A proline in a short loop of RecX, a regulatory protein from Pyramidobacter, is the landmark of this binding site. Around it lie a second, glycine-containing loop and helices that expose a mix of greasy and polar side chains. The binder is a helical miniprotein of 67 residues. All structures and binding changes described here are computational predictions rather than experimental observations.

Target sequence: MKEERSLPFSALPDEDMKWESVLIRLVSTPRTRKELARKLRERRCPEEKAAELLDRFEEIGMIDDRAYALLYVDSKRDFGLRRLRDELRARGVSHADIDDALAESGIDEAERALRLARQWGNQRGMTPQKLDARLRRRGFSSSAVRKAFSQLHEELENFRSLGEGTGGDEE

Starting binder: MEKEIIKKIKYLKNRAMSGDDSEEVEKEAKDLIEEIKENKLSSFLLELGYVLLDYVEFIKKFKKEFE

The two are predicted to dock like this:
């Protein structure tokens, strides 16, 4: 009869300090708010308490999805904009934070595409169609690929022009 | 005082993420930890200071891998 009242399971006295300690350790490396929320949920942190702590840590700057996005963009130098956005969205970064990070990084998608086109274009069996497909799979836009190919073509024409000025007697 | 320390932590973290001078940021983080100790501020702030230092060291290592 009195078992219901005499057997309450209650949290330890320092429950808030427990969750703060967990979160403090998790923010020693860059993580998104979504990932941190998931890790707290996996540890059975109540949803309202988790939101409170995440808000607090975000306010003091220990959670910063925009800064995370900037670091991600700098680390994935072989990805085009579409893939960078998709990967960051999957990690829970807002569109606004993604846009801000891309603007701050100064990313030049066409320049990234050109660097890869130079690198991959020298591989045996590579064709323009295969190169385009490979770049598209990495998330590069049509416009970035087109600009990269135009620049690469101009580089080859300048080289060919130099050589033709010395021996252009064959057709 | 604690609000001011929290603002400094946020500032230093942002400099580590966006700035190139991680040696200077690391030094300032260590100085901040000593300020927290000297003023006998909360253990939470002290732990936050050490986490900031670990964060700065992680960013230094991460950036070197991409150079």
């Amino acid at each position: 009869m009195k078992e219901e009242r005499s057997l309450p399971f209650s949290a330890l006295p320092d429950e808030d300090m427990k969750w703060e300690s967990v979160l403090i350790r998790l923010v020693s490396t860059p993580r998104t708010r979504k990932e941190l929320a998931r890790k707290l949920r996996e540890r059975r942190c109540p949803e309202e308490k988790a939101a409170e702590l995440l808000d607090r840590f975000e306010e003091i700057g220990m959670i910063d999805d925009r800064a995370y996005a900037l670091l991600y963009v700098d680390s994935k130098r072989d990805f085009g904009l579409r893939r960078l956005r998709d990967e960051l969205r999957a990690r829970g970064v807002s569109h606004a934070d993604i846009d801000d990070a891309l603007a701050e990084s100064g990313i030049d998608e066409a320049e990234r595409a050109l660097r890869l086109a130079r690198q991959w274009g020298n591989q045996r069996g590579m064709t323009p169609q295969k190169l385009d497909a490979r770049l598209r799979r990495r998330g590069f836009s049509s416009s970035a690929v087109r600009k990269a190919f135009s620049q690469l073509h101009e580089e080859l024409e300048n080289f060919r022009s130099l050589g033709e000025g010395t021996g252009g007697d064959e057709e | 005082m604690e609000k001011e320390i929290i603002k400094k932590i946020k500032y230093l973290k942002n400099r580590a993420m966006s700035g190139d001078d991680s040696e200077e940021v690391e030094k300032e983080a260590k100085d901040l930890i000593e300020e927290i100790k000297e003023n006998k501020l909360s253990s939470f702030l002290l732990e936050l200071g050490y986490v900031l230092l670990d964060y700065v060291e992680f960013i230094k290592k991460f950036k070197k891998e991409f150079e």

The binder meets RecX with its first and third helices. Each mutant is compared with the reference, the best design up to that point, which is initially the starting binder.

## Mutant 1: S18D

Binder S18, on helix 1, has no consistent contact with the target. Replacing it with aspartate is computed to be unfavorable, and the mutant cannot be placed reliably on RecX. The added negative charge may be unwelcome near target E104, but no established contact explains the result.

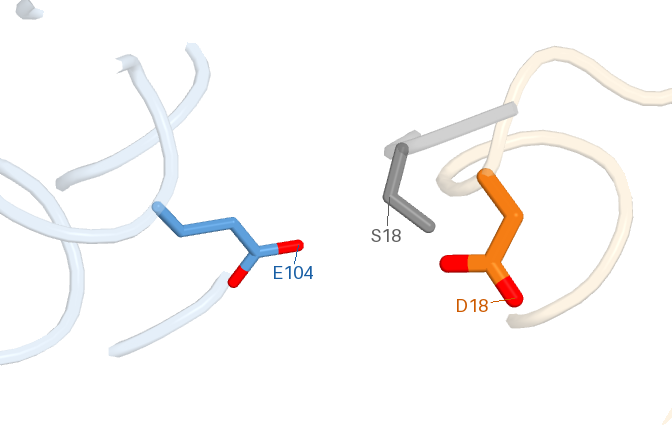
S18D near target E104, with the old side chain in gray, the new one in orange and target residues in blue. These views use one predicted model apiece and draw its polar contacts as dashes; some don't hold up in repeat predictions, and the text doesn't count them.

## Mutant 2: F58L

On helix 3, binder F58 rests against T29 and P30 of the target's proline loop. Leucine here is expected to reduce affinity sharply, and the binding mode becomes uncertain. Aromatic rings stack well on proline, and a smaller, branched side chain probably cannot supply the same broad face.

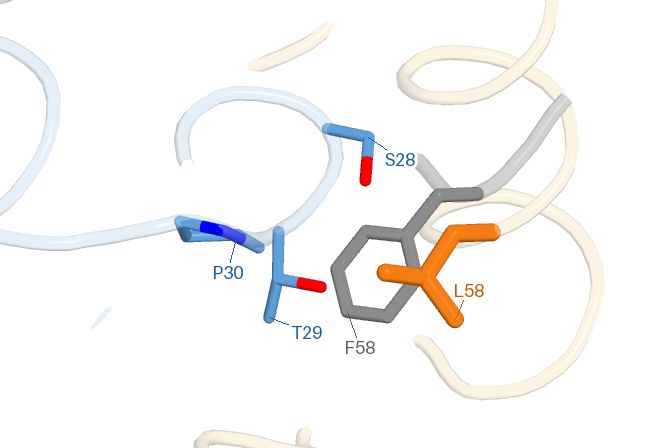
F58L beside target S28, T29 and P30.

## Mutant 3: E47R

This substitution reverses the charge of binder E47, which lies against target I24. The mutant comes out behind in the prediction, with no dependable docking arrangement. Glutamate had no salt bridge to the target to lose, so its contacts leave the cause unclear.

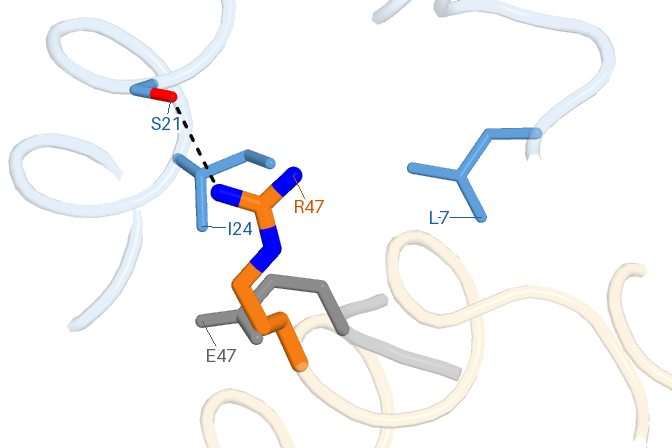
E47R with target L7, S21 and I24.

## Mutant 4: D54N

Binder D54 only grazes target S28, and asparagine keeps its shape while removing its charge. The change is predicted to destabilize the complex, whose geometry is left in doubt. So faint a contact hardly accounts for this; the charge may matter within the binder itself.

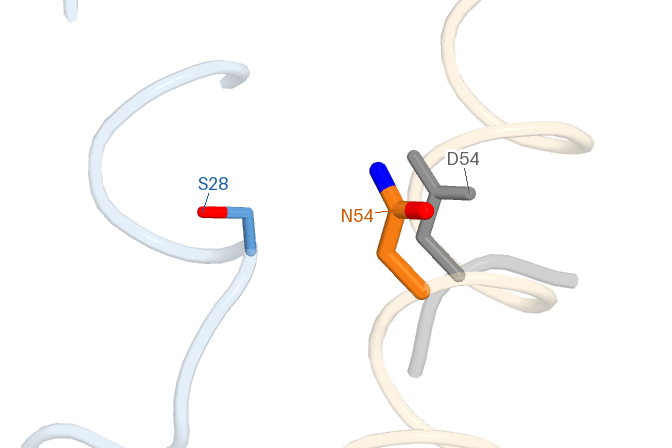
D54N next to target S28.

## Mutant 5: K13V/S18K

Binder K13 hydrogen-bonds to the backbone of target G61 and leans on G61 and M62, while S18 has no regular partner. Together, the substitutions are computed to be strongly unfavorable, and no trustworthy complex emerges. Valine's side chain cannot donate a hydrogen bond, which is a plausible cause, although S18K may share the blame.

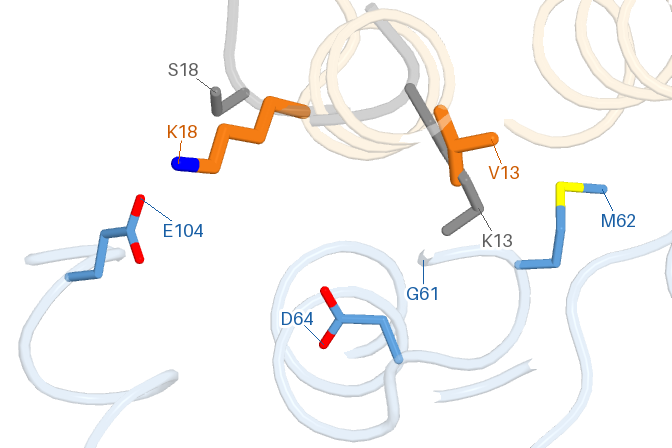
K13V/S18K with target G61, M62, D64 and E104.

## Mutant 6: I59Y/F66W

Both substitutions enlarge side chains toward the end of helix 3, where binder I59 brushes target P30 and L71, and F66 touches target S75. The pair is expected to reduce affinity, and the mutant's position on RecX is unresolved. Crowding is possible, but either ring could be responsible.

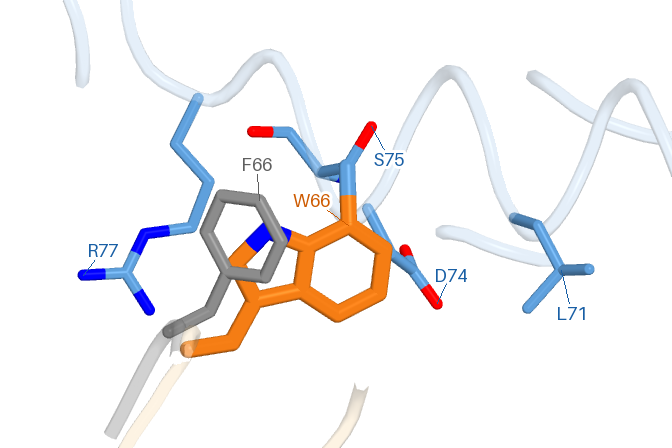
The F66W substitution of this pair, with target L71, D74, S75 and R77.

## Mutant 7: K10F/F44L

Binder K10 lies along target I60 and G61. Binder F44 sits among target I24, F57, E20 and R56. This mutant comes out far behind in the prediction and lacks a well-defined binding mode. Leucine may underfill the space that F44 occupied, though the new ring at position 10 could also be at fault.

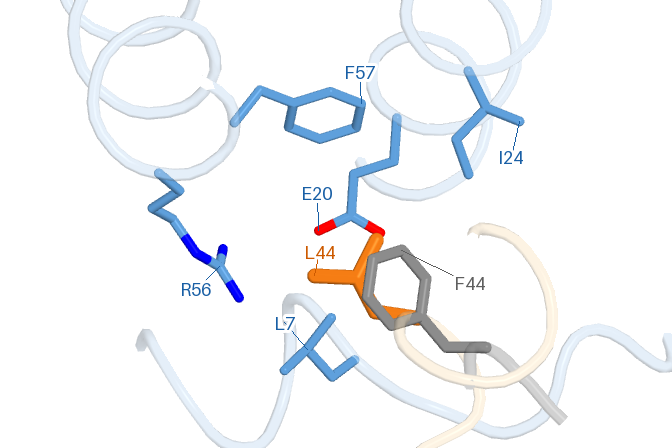
The F44L substitution of this pair, with target L7, E20, I24, R56 and F57.

## Mutant 8: Y55P

Binder Y55, in the middle of helix 3, contacts target T29 and P30. Proline at this position is predicted to destabilize the complex severely, leaving no credible docked structure. Proline lacks the amide hydrogen that a helix needs, so it probably distorts the segment facing the loop.

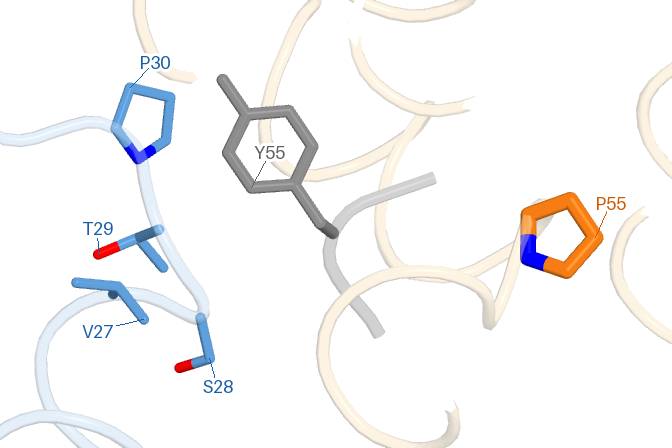
Y55P laid onto the reference's pose, with target V27, S28, T29 and P30.

## Mutant 9: F66Y

Tyrosine adds a hydroxyl to binder F66, the neighbor of target S75. Predicted affinity is essentially unchanged. The new ring makes only glancing contact with target R77, suggesting that the hydroxyl finds no useful partner. The reference keeps F66.

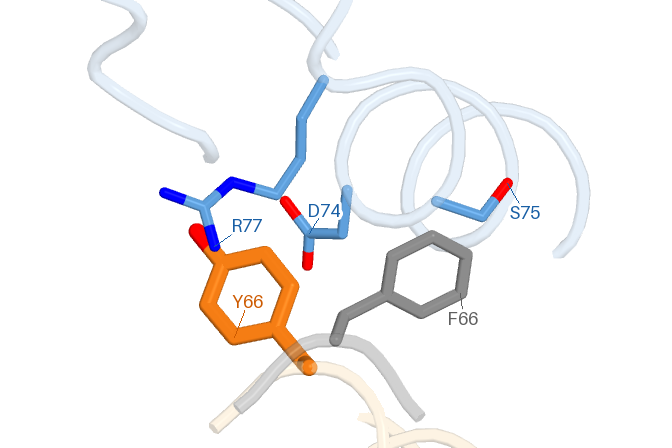
F66Y near target D74, S75 and R77.

## Mutant 10: F66I

Here the binder ring that touches target S75 gives way to a branched aliphatic side chain. The substitution is computed to be neutral. I66 settles against target D74 instead, so this polar edge appears not to need an aromatic partner. The starting binder remains the reference.

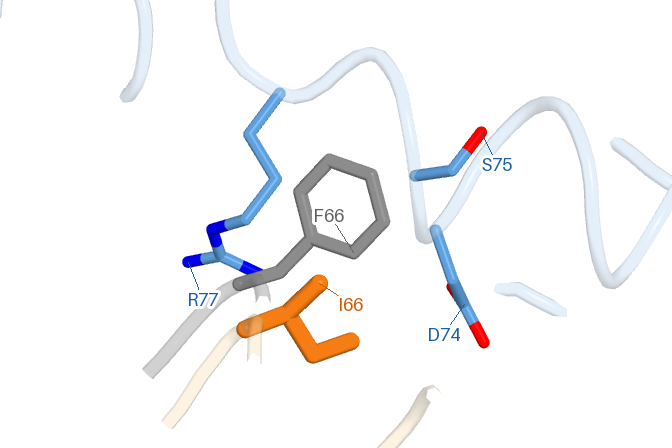
F66I near target D74, S75 and R77.

## Mutant 11: F44M/F66M

Methionines replace binder F44, which contacts target E20, I24, R56 and F57, and binder F66, which contacts S75. The combination is computed to be unfavorable, and its placement is unreliable. Since position 66 tolerates other side chains, losing the rigid ring at 44 is the likelier cause, although neither methionine is tested alone.

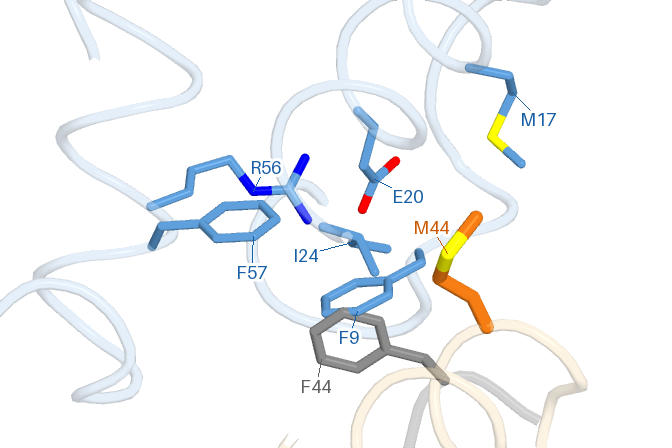
The F44M substitution of this pair, with target F9, M17, E20, I24, R56 and F57.

## Mutant 12: V51A/F66N

Binder V51 fits against target I24, V27 and S28, while F66 meets S75. Making both smaller is expected to enhance affinity, and this mutant becomes the reference.

A51 lightly touches target I24 and S28, and N66 just reaches D74 and R77. Meanwhile, binder Y55 gains contact with target S28, including a hydrogen bond between their backbones. Alanine may let helix 3 settle closer, and asparagine may suit the polar edge, but their contributions cannot be separated.

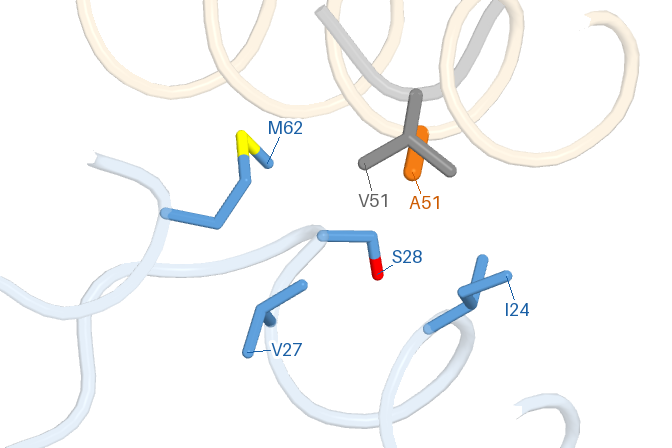
The V51A substitution of this pair, with target I24, V27, S28 and M62.

## Mutant 13: K13H

In the current reference, binder K13 contacts target G61 and M62 and hydrogen-bonds to the backbone of both. Histidine comes out far ahead in the prediction and is carried forward.

H13 retains the bond to G61 and rests on M62, which now also contacts binder I9. The gain evidently does not come from additional hydrogen bonds. A compact ring may present its donor with less loss of flexibility than lysine, while fitting better against methionine.

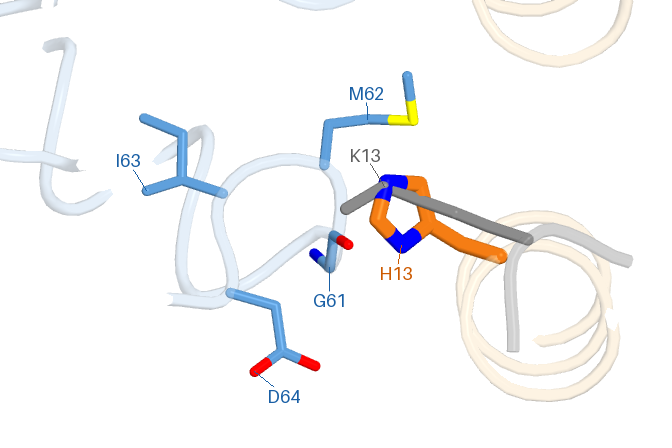
K13H with target G61, M62, I63 and D64.

## Mutant 14: A51Y

Binder A51 now skims target I24, V27, S28 and M62. Introducing tyrosine is predicted to destabilize the complex greatly, and no clear binding mode survives. The ring probably cannot fit where the helices approach so closely, consistent with alanine's presence in the reference.

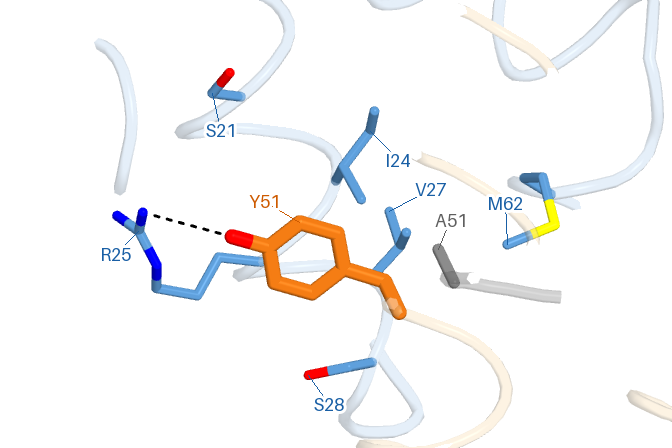
A51Y among target S21, I24, R25, V27, S28 and M62.

## Mutant 15: Y55V

Binder Y55 lies across target S28, T29 and P30, with its backbone hydrogen-bonded to that of S28. Valine is computed to be favorable and joins the reference.

V55 keeps the backbone bond and the contacts with S28 and T29, but gives up P30. Binder M17 now reaches target P30 and Y68 instead of L70, and binder L48 trades target M62 for F57. The smaller side chain seems to let its neighbors repack while, unlike proline, preserving the helical backbone.

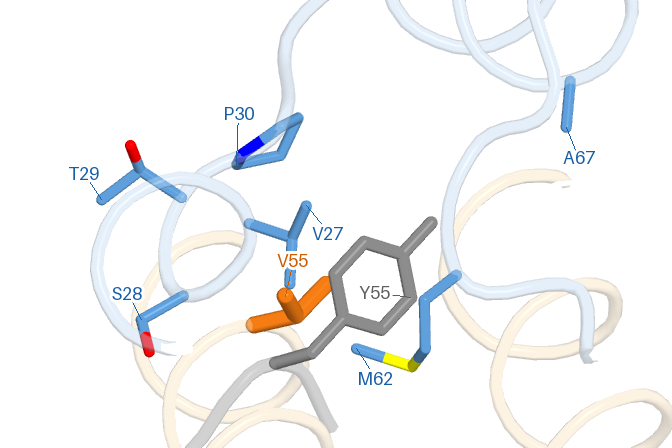
Y55V with target V27, S28, T29, P30, M62 and A67.

## Mutant 16: I59V

Valine trims one carbon from binder I59, which now sits against target L71. Affinity is expected to stay about the same, so the reference retains isoleucine.

V59 still contacts L71. Binder K63 gains a salt bridge to target D74, while binder L48 loses target F57 and binder V55 loses T29. These changes may offset one another.

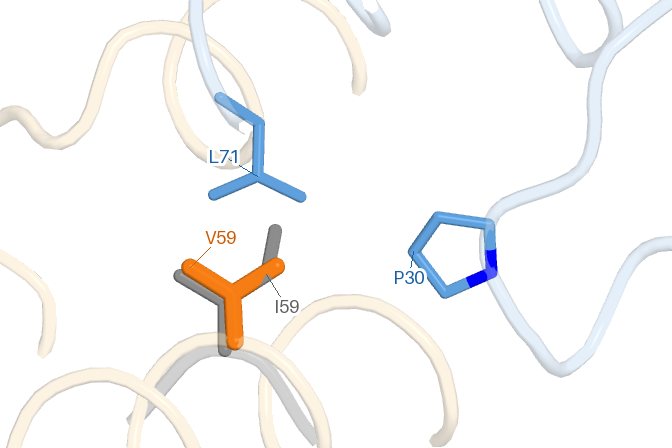
I59V beside target P30 and L71.

## The resulting binder

The best design carries K13H/V51A/Y55V/F66N. It comes out far ahead of the starting binder in the prediction, and its interface is modelled with confidence.

Final binder: MEKEIIKKIKYLHNRAMSGDDSEEVEKEAKDLIEEIKENKLSSFLLELGYALLDVVEFIKKFKKENE

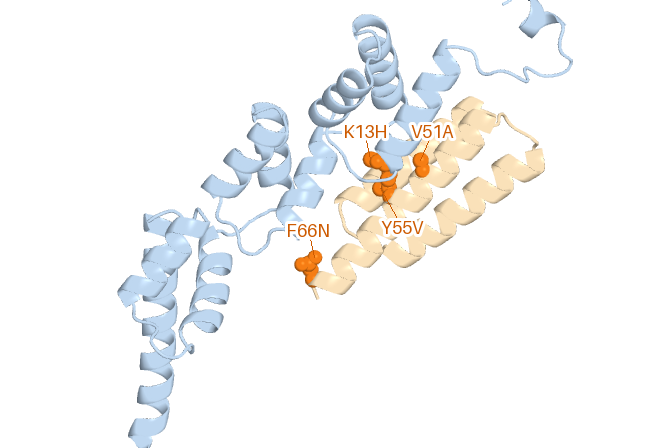
The final complex, with the target in pale blue, the binder in pale orange and the substituted side chains as orange spheres.

## What RecX asks of a binder

On helix 1, the predictions favor histidine at position 13, hydrogen-bonding to the backbone of target G61 and resting against M62. Binder I6, I9 and K10 cover the target's I60 to M62 stretch, while M17 reaches P30, A67, Y68 and L71.

On helix 3, they favor the aromatic ring of F58 against target T29 and P30. F44 also seems worth keeping against target I24 and F57, although it is only replaced in double mutants. Between these rings, compact side chains fare best: alanine at 51 and valine at 55, whose backbone bonds to target S28. Isoleucine and valine serve about equally at 59, facing target L71, and position 66 tolerates varied chemistry.

The predictions argue against a bulky ring at 51, proline at 55 and leucine at 58. They also disfavor the charge changes S18D, E47R and D54N, even though these positions make little or no contact with RecX.